# Reviewing a minibinder for an Activator of Hsp90 ATPase-like protein

The target was an Activator of Hsp90 ATPase-like protein from Abyssicoccus albus, possibly a single domain of it.

Target sequence: MTYEYPEIFEMDKKYYVVFKKTFDASPSKVFECITKQTSQWNEMIHFDQVKDGSNFTLQLDETNSSSLTLPILSVSNDELLKLEWPKGYVQFDLHSQSPISTMCSLTQVSETLSNRLIHDITNWHVALINIEQMLLDANHQYDNDDYKPLYDYYVKEMNAL

The starting 64-residue minibinder: MKESLSKVMFLSIKFFKKNGTNDLEGYKAFMREKLGDDLTDEELVDFHKELSEIYELVLKQQGQ

Backbone model:
């Protein structure tokens, strides 16, 4: 498996992780997958209303009896979704390349470098792989088989910083 | 086999609900029982610190 790795850098005492991935779908289809079919690419994120001033939740246990509520920081339909994330934020940017092609930038910004950040980076990479599969296969279900090899890669990358 | 972040989170919260957030050695033993050697001791210490902070935020949001 050949993976599309992000650019990772430190600037102004923050850590930036920037994934770029082109999807063979319109921006509205990509945005719909991200916001309406979330369980197929992430096991913890839940959306209700996706708009400025709304919140989303992170499910923290199997029964969803514990969850963390976080703000949706900014929304521009089919173009931008910015979420508060522990120790920073995460942002999807969607840019139409054609009616059937979207370039997606997924940016995570963190104030700290930690083992949790390594897991976050890994999980976002797995998320992008799943989003691509959702757009190719209507019957796709969440798959984390890529987690282990990606985590092993990011442990090495982040330890070299 | 490395486990996903969600499984680490779910197990950690299960432990914290029962035992609180002030028992690092109990947490490490519990996580070793569930995950074997998937996480190093250093990783377990870091997860204990960070995930206990997240759990405390949940308790605050729930008025506890």
């Amino acid at each position: 498996m050949t993976y599309e790795y992000p650019e990772i850098f430190e600037m102004d005492k923050k850590y930036y992780v920037v994934f770029k991935k082109t999807f063979d779908a319109s921006p509205s289809k990509v945005f719909e997958c991200i916001t309406k079919q979330t369980s197929q690419w992430n096991e913890m994120i839940h959306f209700d209303q996706v708009k400025d001033g709304s919140n989303f939740t992170l499910q923290l246990d199997e029964t969803n009896s514990s969850s963390l509520t976080l703000p949706i920081l900014s929304v521009s339909n089919d173009e931008l979704l910015k979420l508060e994330w522990p120790k920073g934020y995460v942002q999807f940017d969607l840019h139409s390349q054609s009616p059937i092609s979207t370039m997606c930038s997924l940016t995570q910004v963190s104030e700290t470098l930690s083992n949790r950040l390594i897991h976050d980076i890994t999980n976002w990479h797995v998320a992008l792989i799943n989003i691509e599969q959702m757009l190719l296969d209507a019957n796709h279900q969440y798959d984390n088989d890529d987690y282990k090899p990606l985590y092993d890669y990011y442990v090495k990358e982040m330890n070299a910083l | 086999m490395k486990e996903s972040l969600s499984k680490v989170m779910f197990l950690s919260i299960k432990f914290f609900k029962k035992n609180g957030t002030n028992d690092l050695e109990g947490y490490k033993a519990f996580m070793r029982e569930k995950l074997g050697d998937d996480l190093t001791d250093e990783e377990l210490v870091d997860f204990h610190k960070e995930l206990s902070e997240i759990y405390e935020l949940v308790l605050k949001q729930q008025g506890q």

The target's site combined loop and strand residues, including M44, L60 and D61, with helical ones, including N115, R116, H119, Y147 and Y151. The binder faced it with its N-terminus and its first and third helices. All structures and binding effects here were inferred by computation, not observed.

## 1. Positions 17 and 54

The predicted effect of K to D at position 17 and I to L at position 54 was weaker binding. Binder K17 had formed a salt bridge with target D61 and hydrogen bonds to target S65 and S66. Aspartate instead put two negative charges close together, probably a repulsive pairing. Binder L54 kept target L60 but lost P86.

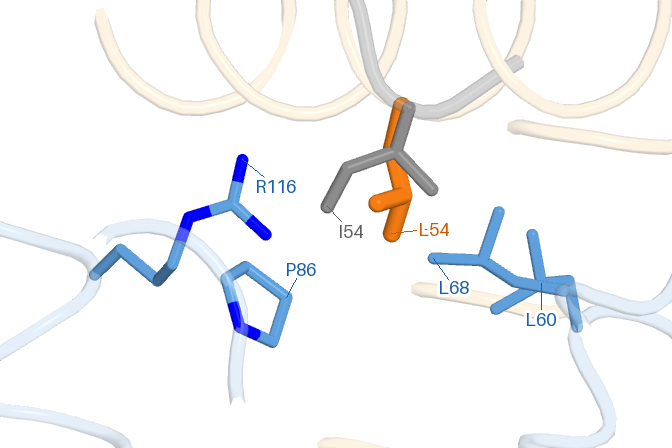
I to L at binder position 54 near target L60, L68, P86 and R116, with the old side chain gray, the new one orange and target residues blue. In every panel, a dashed line is a polar contact in that particular model; the text goes by what most predictions agree on, which may be fewer bonds.

## 2. Positions 2 and 5

With K to R at position 2 and L to P at position 5, predicted affinity stayed about where it was. Position 2 let go of target K148. Proline, which has no backbone NH, lost the hydrogen bond to target Y147 and the contact with H119, but lay against N123, Y142, N144 and Y147, perhaps compensating. The starting design was kept.

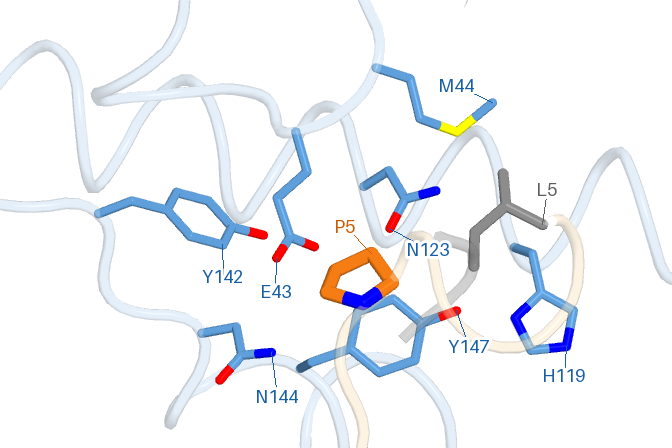
L to P at binder position 5, with target H119, N123, Y142, N144 and Y147.

## 3. Positions 9 and 47

Given M to K at position 9 and F to Y at position 47, the binder was expected to bind far worse. Binder M9 had rested on target M44 and L60, and binder F47 on target H119. The variant could not be placed reliably, so its contacts explained nothing, though a charge beside two hydrophobic residues was a plausible liability.

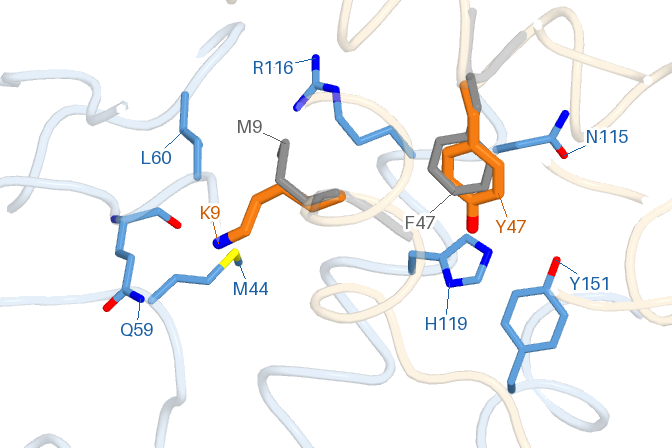
M to K at binder position 9 and F to Y at position 47, laid onto the earlier pose near target M44, L60 and H119.

## 4. Positions 46 and 47

Modelled engagement persisted essentially unchanged with D to N at position 46 and F to Y at position 47. Asparagine gave up the hydrogen bond to target N115, while tyrosine reached N115 and hydrogen-bonded to target H119. Binder E50 lost its salt bridge with target R116. Neither change was kept, but tyrosine's tolerance here pointed to lysine as the likelier problem in design 3.

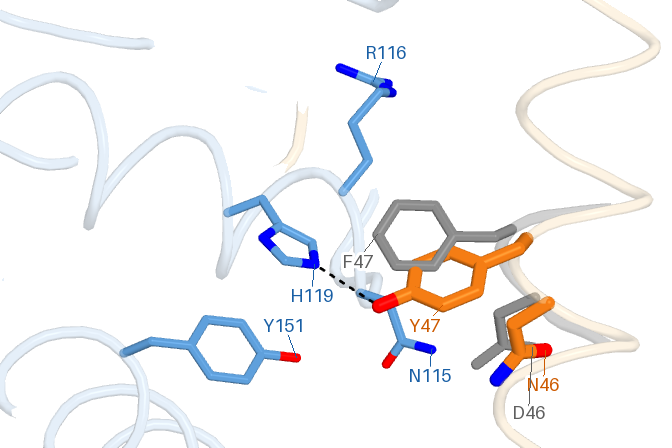
F to Y at binder position 47 and D to N at position 46, beside target N115, R116 and H119.

## 5. Positions 46 and 50

The variant with D to L at position 46 and E to Q at position 50 looked, in prediction, like a worse binder than the best design so far. Leucine touched target N115 but could not hydrogen-bond through its side chain. Neutral glutamine traded the S114 hydrogen bond and R116 salt bridge for a bond to the target's R116 backbone. Either polar loss could have mattered.

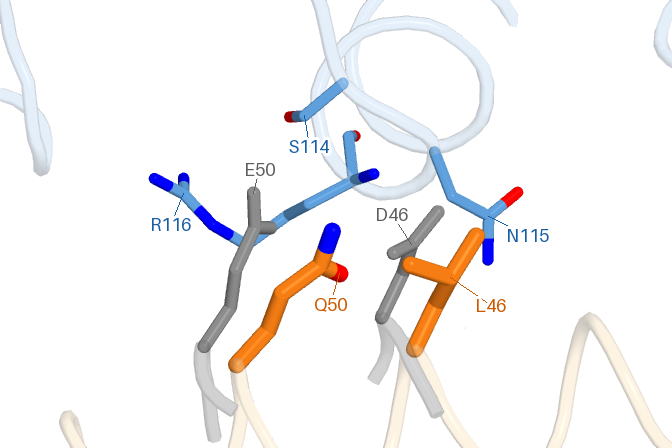
E to Q at binder position 50 and D to L at position 46, with target S114, N115 and R116.

## 6. Positions 46 and 51

Changing D to L at position 46 and L to R at position 51 was predicted to weaken binding. Leucine again lacked the hydrogen bond to target N115. Position 51 remained marginal, grazing target H119 instead of R116. Binder E50 lost its salt bridge with R116, possibly disturbed by the added positive charge.

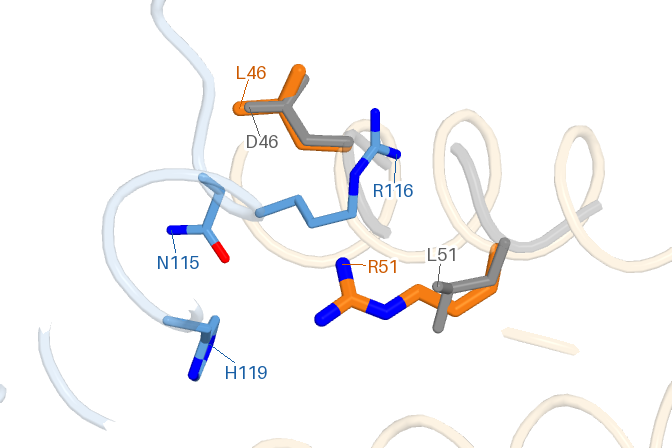
D to L at binder position 46 and L to R at position 51, near target N115, R116 and H119.

## 7. Positions 39 and 61

With L to N at position 39 and Q to N at position 61, computed affinity fell. Binder Q61 had hydrogen-bonded to the backbone of target T69. Asparagine, one carbon shorter, seemed unable to reach it and only brushed target L68. Position 39 lost its faint contact with target H119.

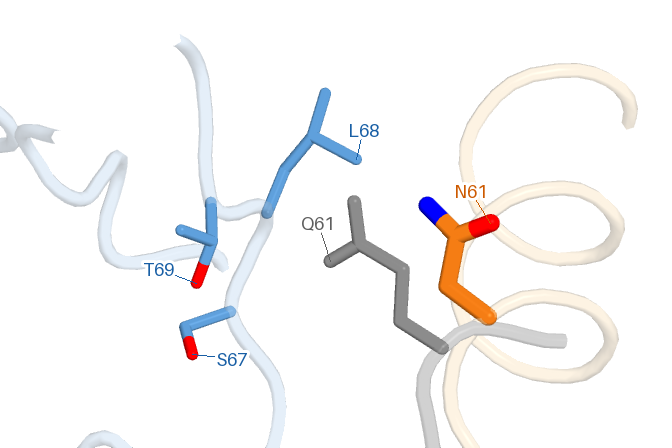
Q to N at binder position 61, beside target S67, L68 and T69.

## 8. Positions 3 and 9

With E to M at position 3 and M to K at position 9, the binder was predicted to bind worse. Binder M3 settled against target H119 and Y151, where glutamate had made little contact. Binder K9 kept target M44, but both it and binder I54 lost target L60. Poorer coverage of that leucine may have outweighed the new contacts.

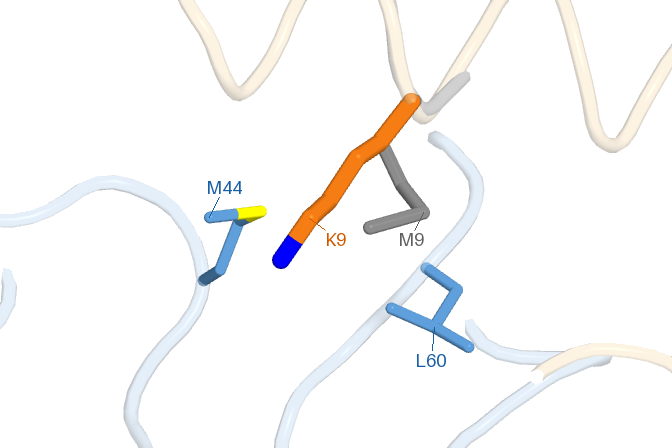
M to K at binder position 9, with target M44 and L60.

## 9. Positions 5 and 9

Predicted engagement waned sharply with L to K at position 5 and M to Q at position 9. Binder K5 still touched target H119 and Y147 but lost the backbone hydrogen bond. Binder Q9 kept target L60 and bonded to the Q59 backbone, but left M44. Both changes replaced hydrophobic side chains with polar ones, a probable source of the cost.

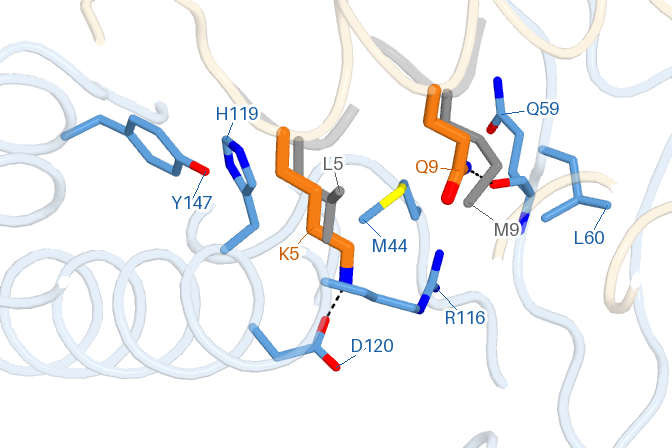
L to K at binder position 5 and M to Q at position 9, near target M44, Q59, L60, H119 and Y147.

## 10. Positions 46 and 54

The expected result of D to H at position 46 and I to V at position 54 was weaker binding. Histidine preserved the hydrogen bond to target N115. The smaller valine held target L60 but lost P86, as leucine had, suggesting that isoleucine's shape suited this spot.

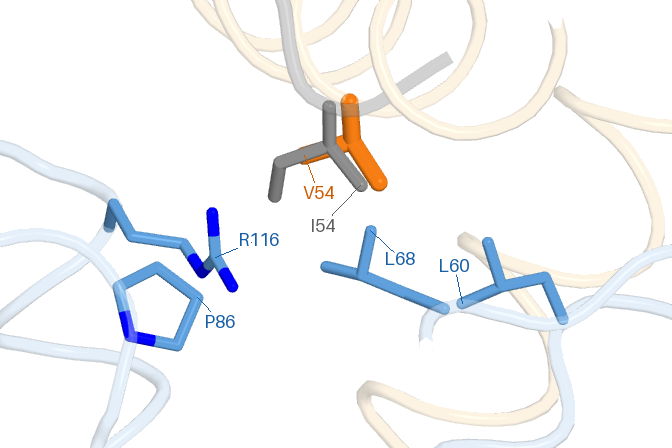
I to V at binder position 54, with target L60, L68, P86 and R116.

## 11. Positions 3 and 46

With E to M at position 3 and D to S at position 46, predicted affinity rose. Methionine spread across target H119, Y147 and Y151, rings well suited to a flexible, nonpolar side chain. Serine touched target N115 without the former hydrogen bond, and binder K2 gained a salt bridge with target D145. Both changes were carried forward in the new best design so far, with their separate contributions unresolved.

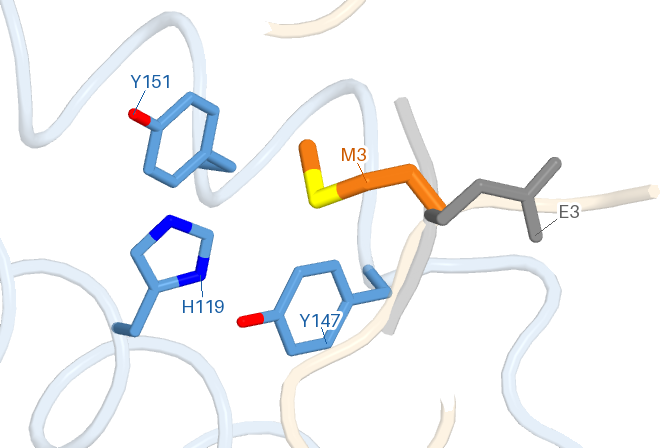
E to M at binder position 3, against target H119, Y147 and Y151.

## 12. Positions 3 and 10

Given M to E at position 3 and F to Y at position 10, the binder was expected to bind far worse. Glutamate made no lasting target contact, abandoning the three rings. Binder Y10 retained the target's Q59 to E62 stretch and hydrogen-bonded to the target's E43 backbone, but lost M44. The new bond apparently could not offset the lost nonpolar contacts.

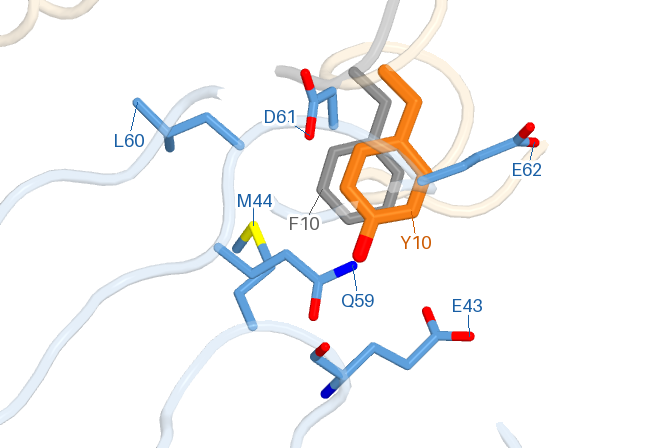
F to Y at binder position 10, with target E43, M44 and Q59 to E62.

## 13. Positions 43 and 50

Modelled engagement dropped steeply with E to Q at position 43 and E to V at position 50. Binder Q43 touched target Y151 without the earlier hydrogen bond. Binder V50 lay against target N115 and R116 but lost the bond to S114. The binder's N-terminus also shed contacts with target H119 and Y147, so the damage may have spread beyond the changed positions.

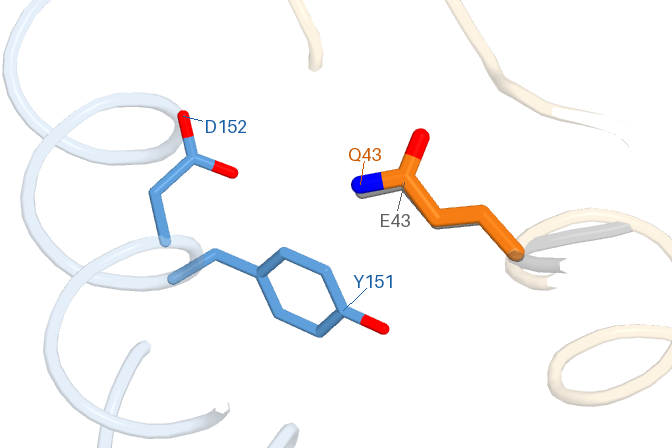
E to Q at binder position 43 near target Y151 and D152, with the old binder laid onto the new pose.

## 14. Positions 3 and 58

The variant with M to E at position 3 and V to E at position 58 was predicted to be a worse binder than the best design so far. Binder E58 gained hydrogen bonds to target S66 and the S67 backbone, while losing L68. Binder E3 only skimmed target Y147, and the salt bridge to target D145 disappeared. Losing methionine was again a plausible cost.

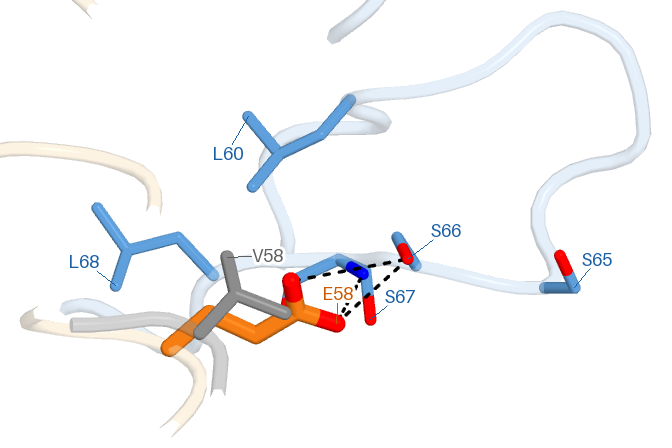
V to E at binder position 58, beside target L60 and S65 to L68.

## 15. Positions 8 and 47

The predicted effect of V to I at position 8 and F to L at position 47 was stronger binding. The longer isoleucine reached target H119, which valine had not held. Binder L47 kept target R116 and H119 and added N115, while binder S46 bonded to the N115 backbone. The pair probably fitted more closely around H119, and both changes were carried forward.

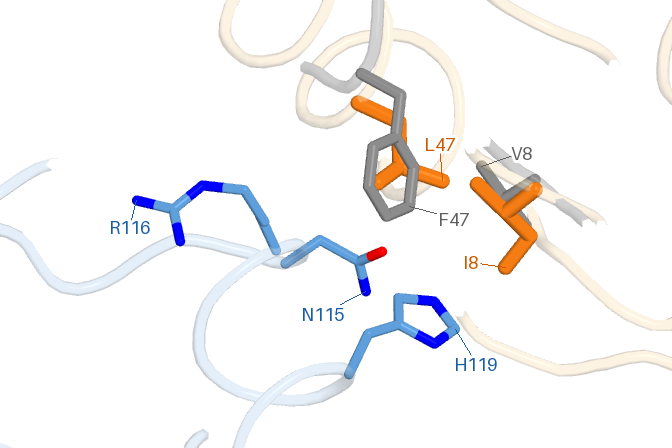
F to L at binder position 47 and V to I at position 8, with target N115, R116 and H119.

## 16. Positions 6 and 47

With S to K at position 6 and L to F at position 47, computed affinity fell. Lysine replaced a hydrogen bond to target E43 with a salt bridge, and phenylalanine touched the same target residues as leucine. Those contacts did not explain the decline, although elsewhere binder M3 lost target Y147 and binder L39 lost target Y151.

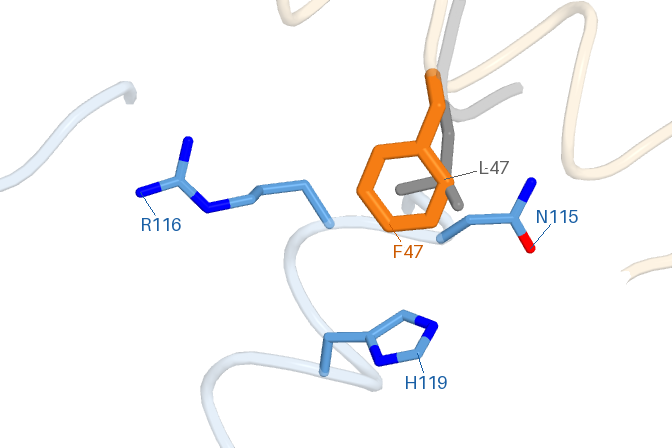
L to F at binder position 47, beside target N115, R116 and H119.

## The best design and what the predictions favored

Design 15 was best overall, carrying M3, I8, S46 and L47. It had a confidently modelled interface and was predicted to bind far better than the start.

Final sequence: MKMSLSKIMFLSIKFFKKNGTNDLEGYKAFMREKLGDDLTDEELVSLHKELSEIYELVLKQQGQ

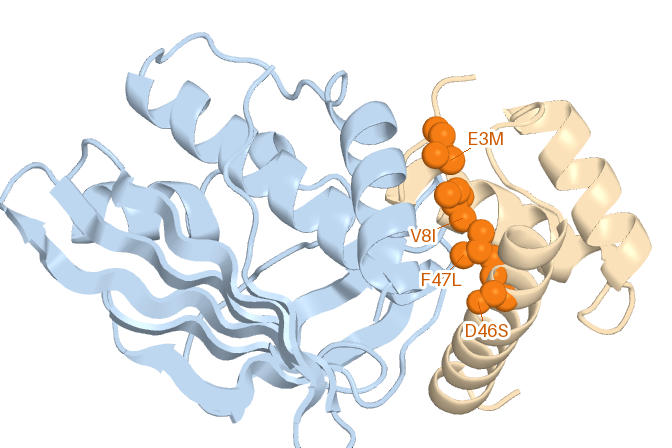
The final complex, with the target pale blue, the binder pale orange and side chains differing from the start as orange spheres.

Changes always came in pairs, so single-position preferences remained inferences. The predictions favored nonpolar coverage of two target patches. Binder M3, L5, I8 and L47 covered the region around target H119, Y147 and Y151, while binder M9, F10 and I13 covered target M44 and L60. Binder I54 added target P86.

Around these patches, they favored binder K17 opposite target D61, binder E50 beside target S114 and R116, and small polar side chains at positions 6 and 46. Binder E43 and Q61 supplied hydrogen bonds to target Y151 and T69.

They argued against lysine or glutamine at binder position 9, glutamate at 3, aspartate at 17, leucine at 46, and leucine or valine at 54. New hydrogen bonds did not rescue designs that gave up nonpolar contact with target M44.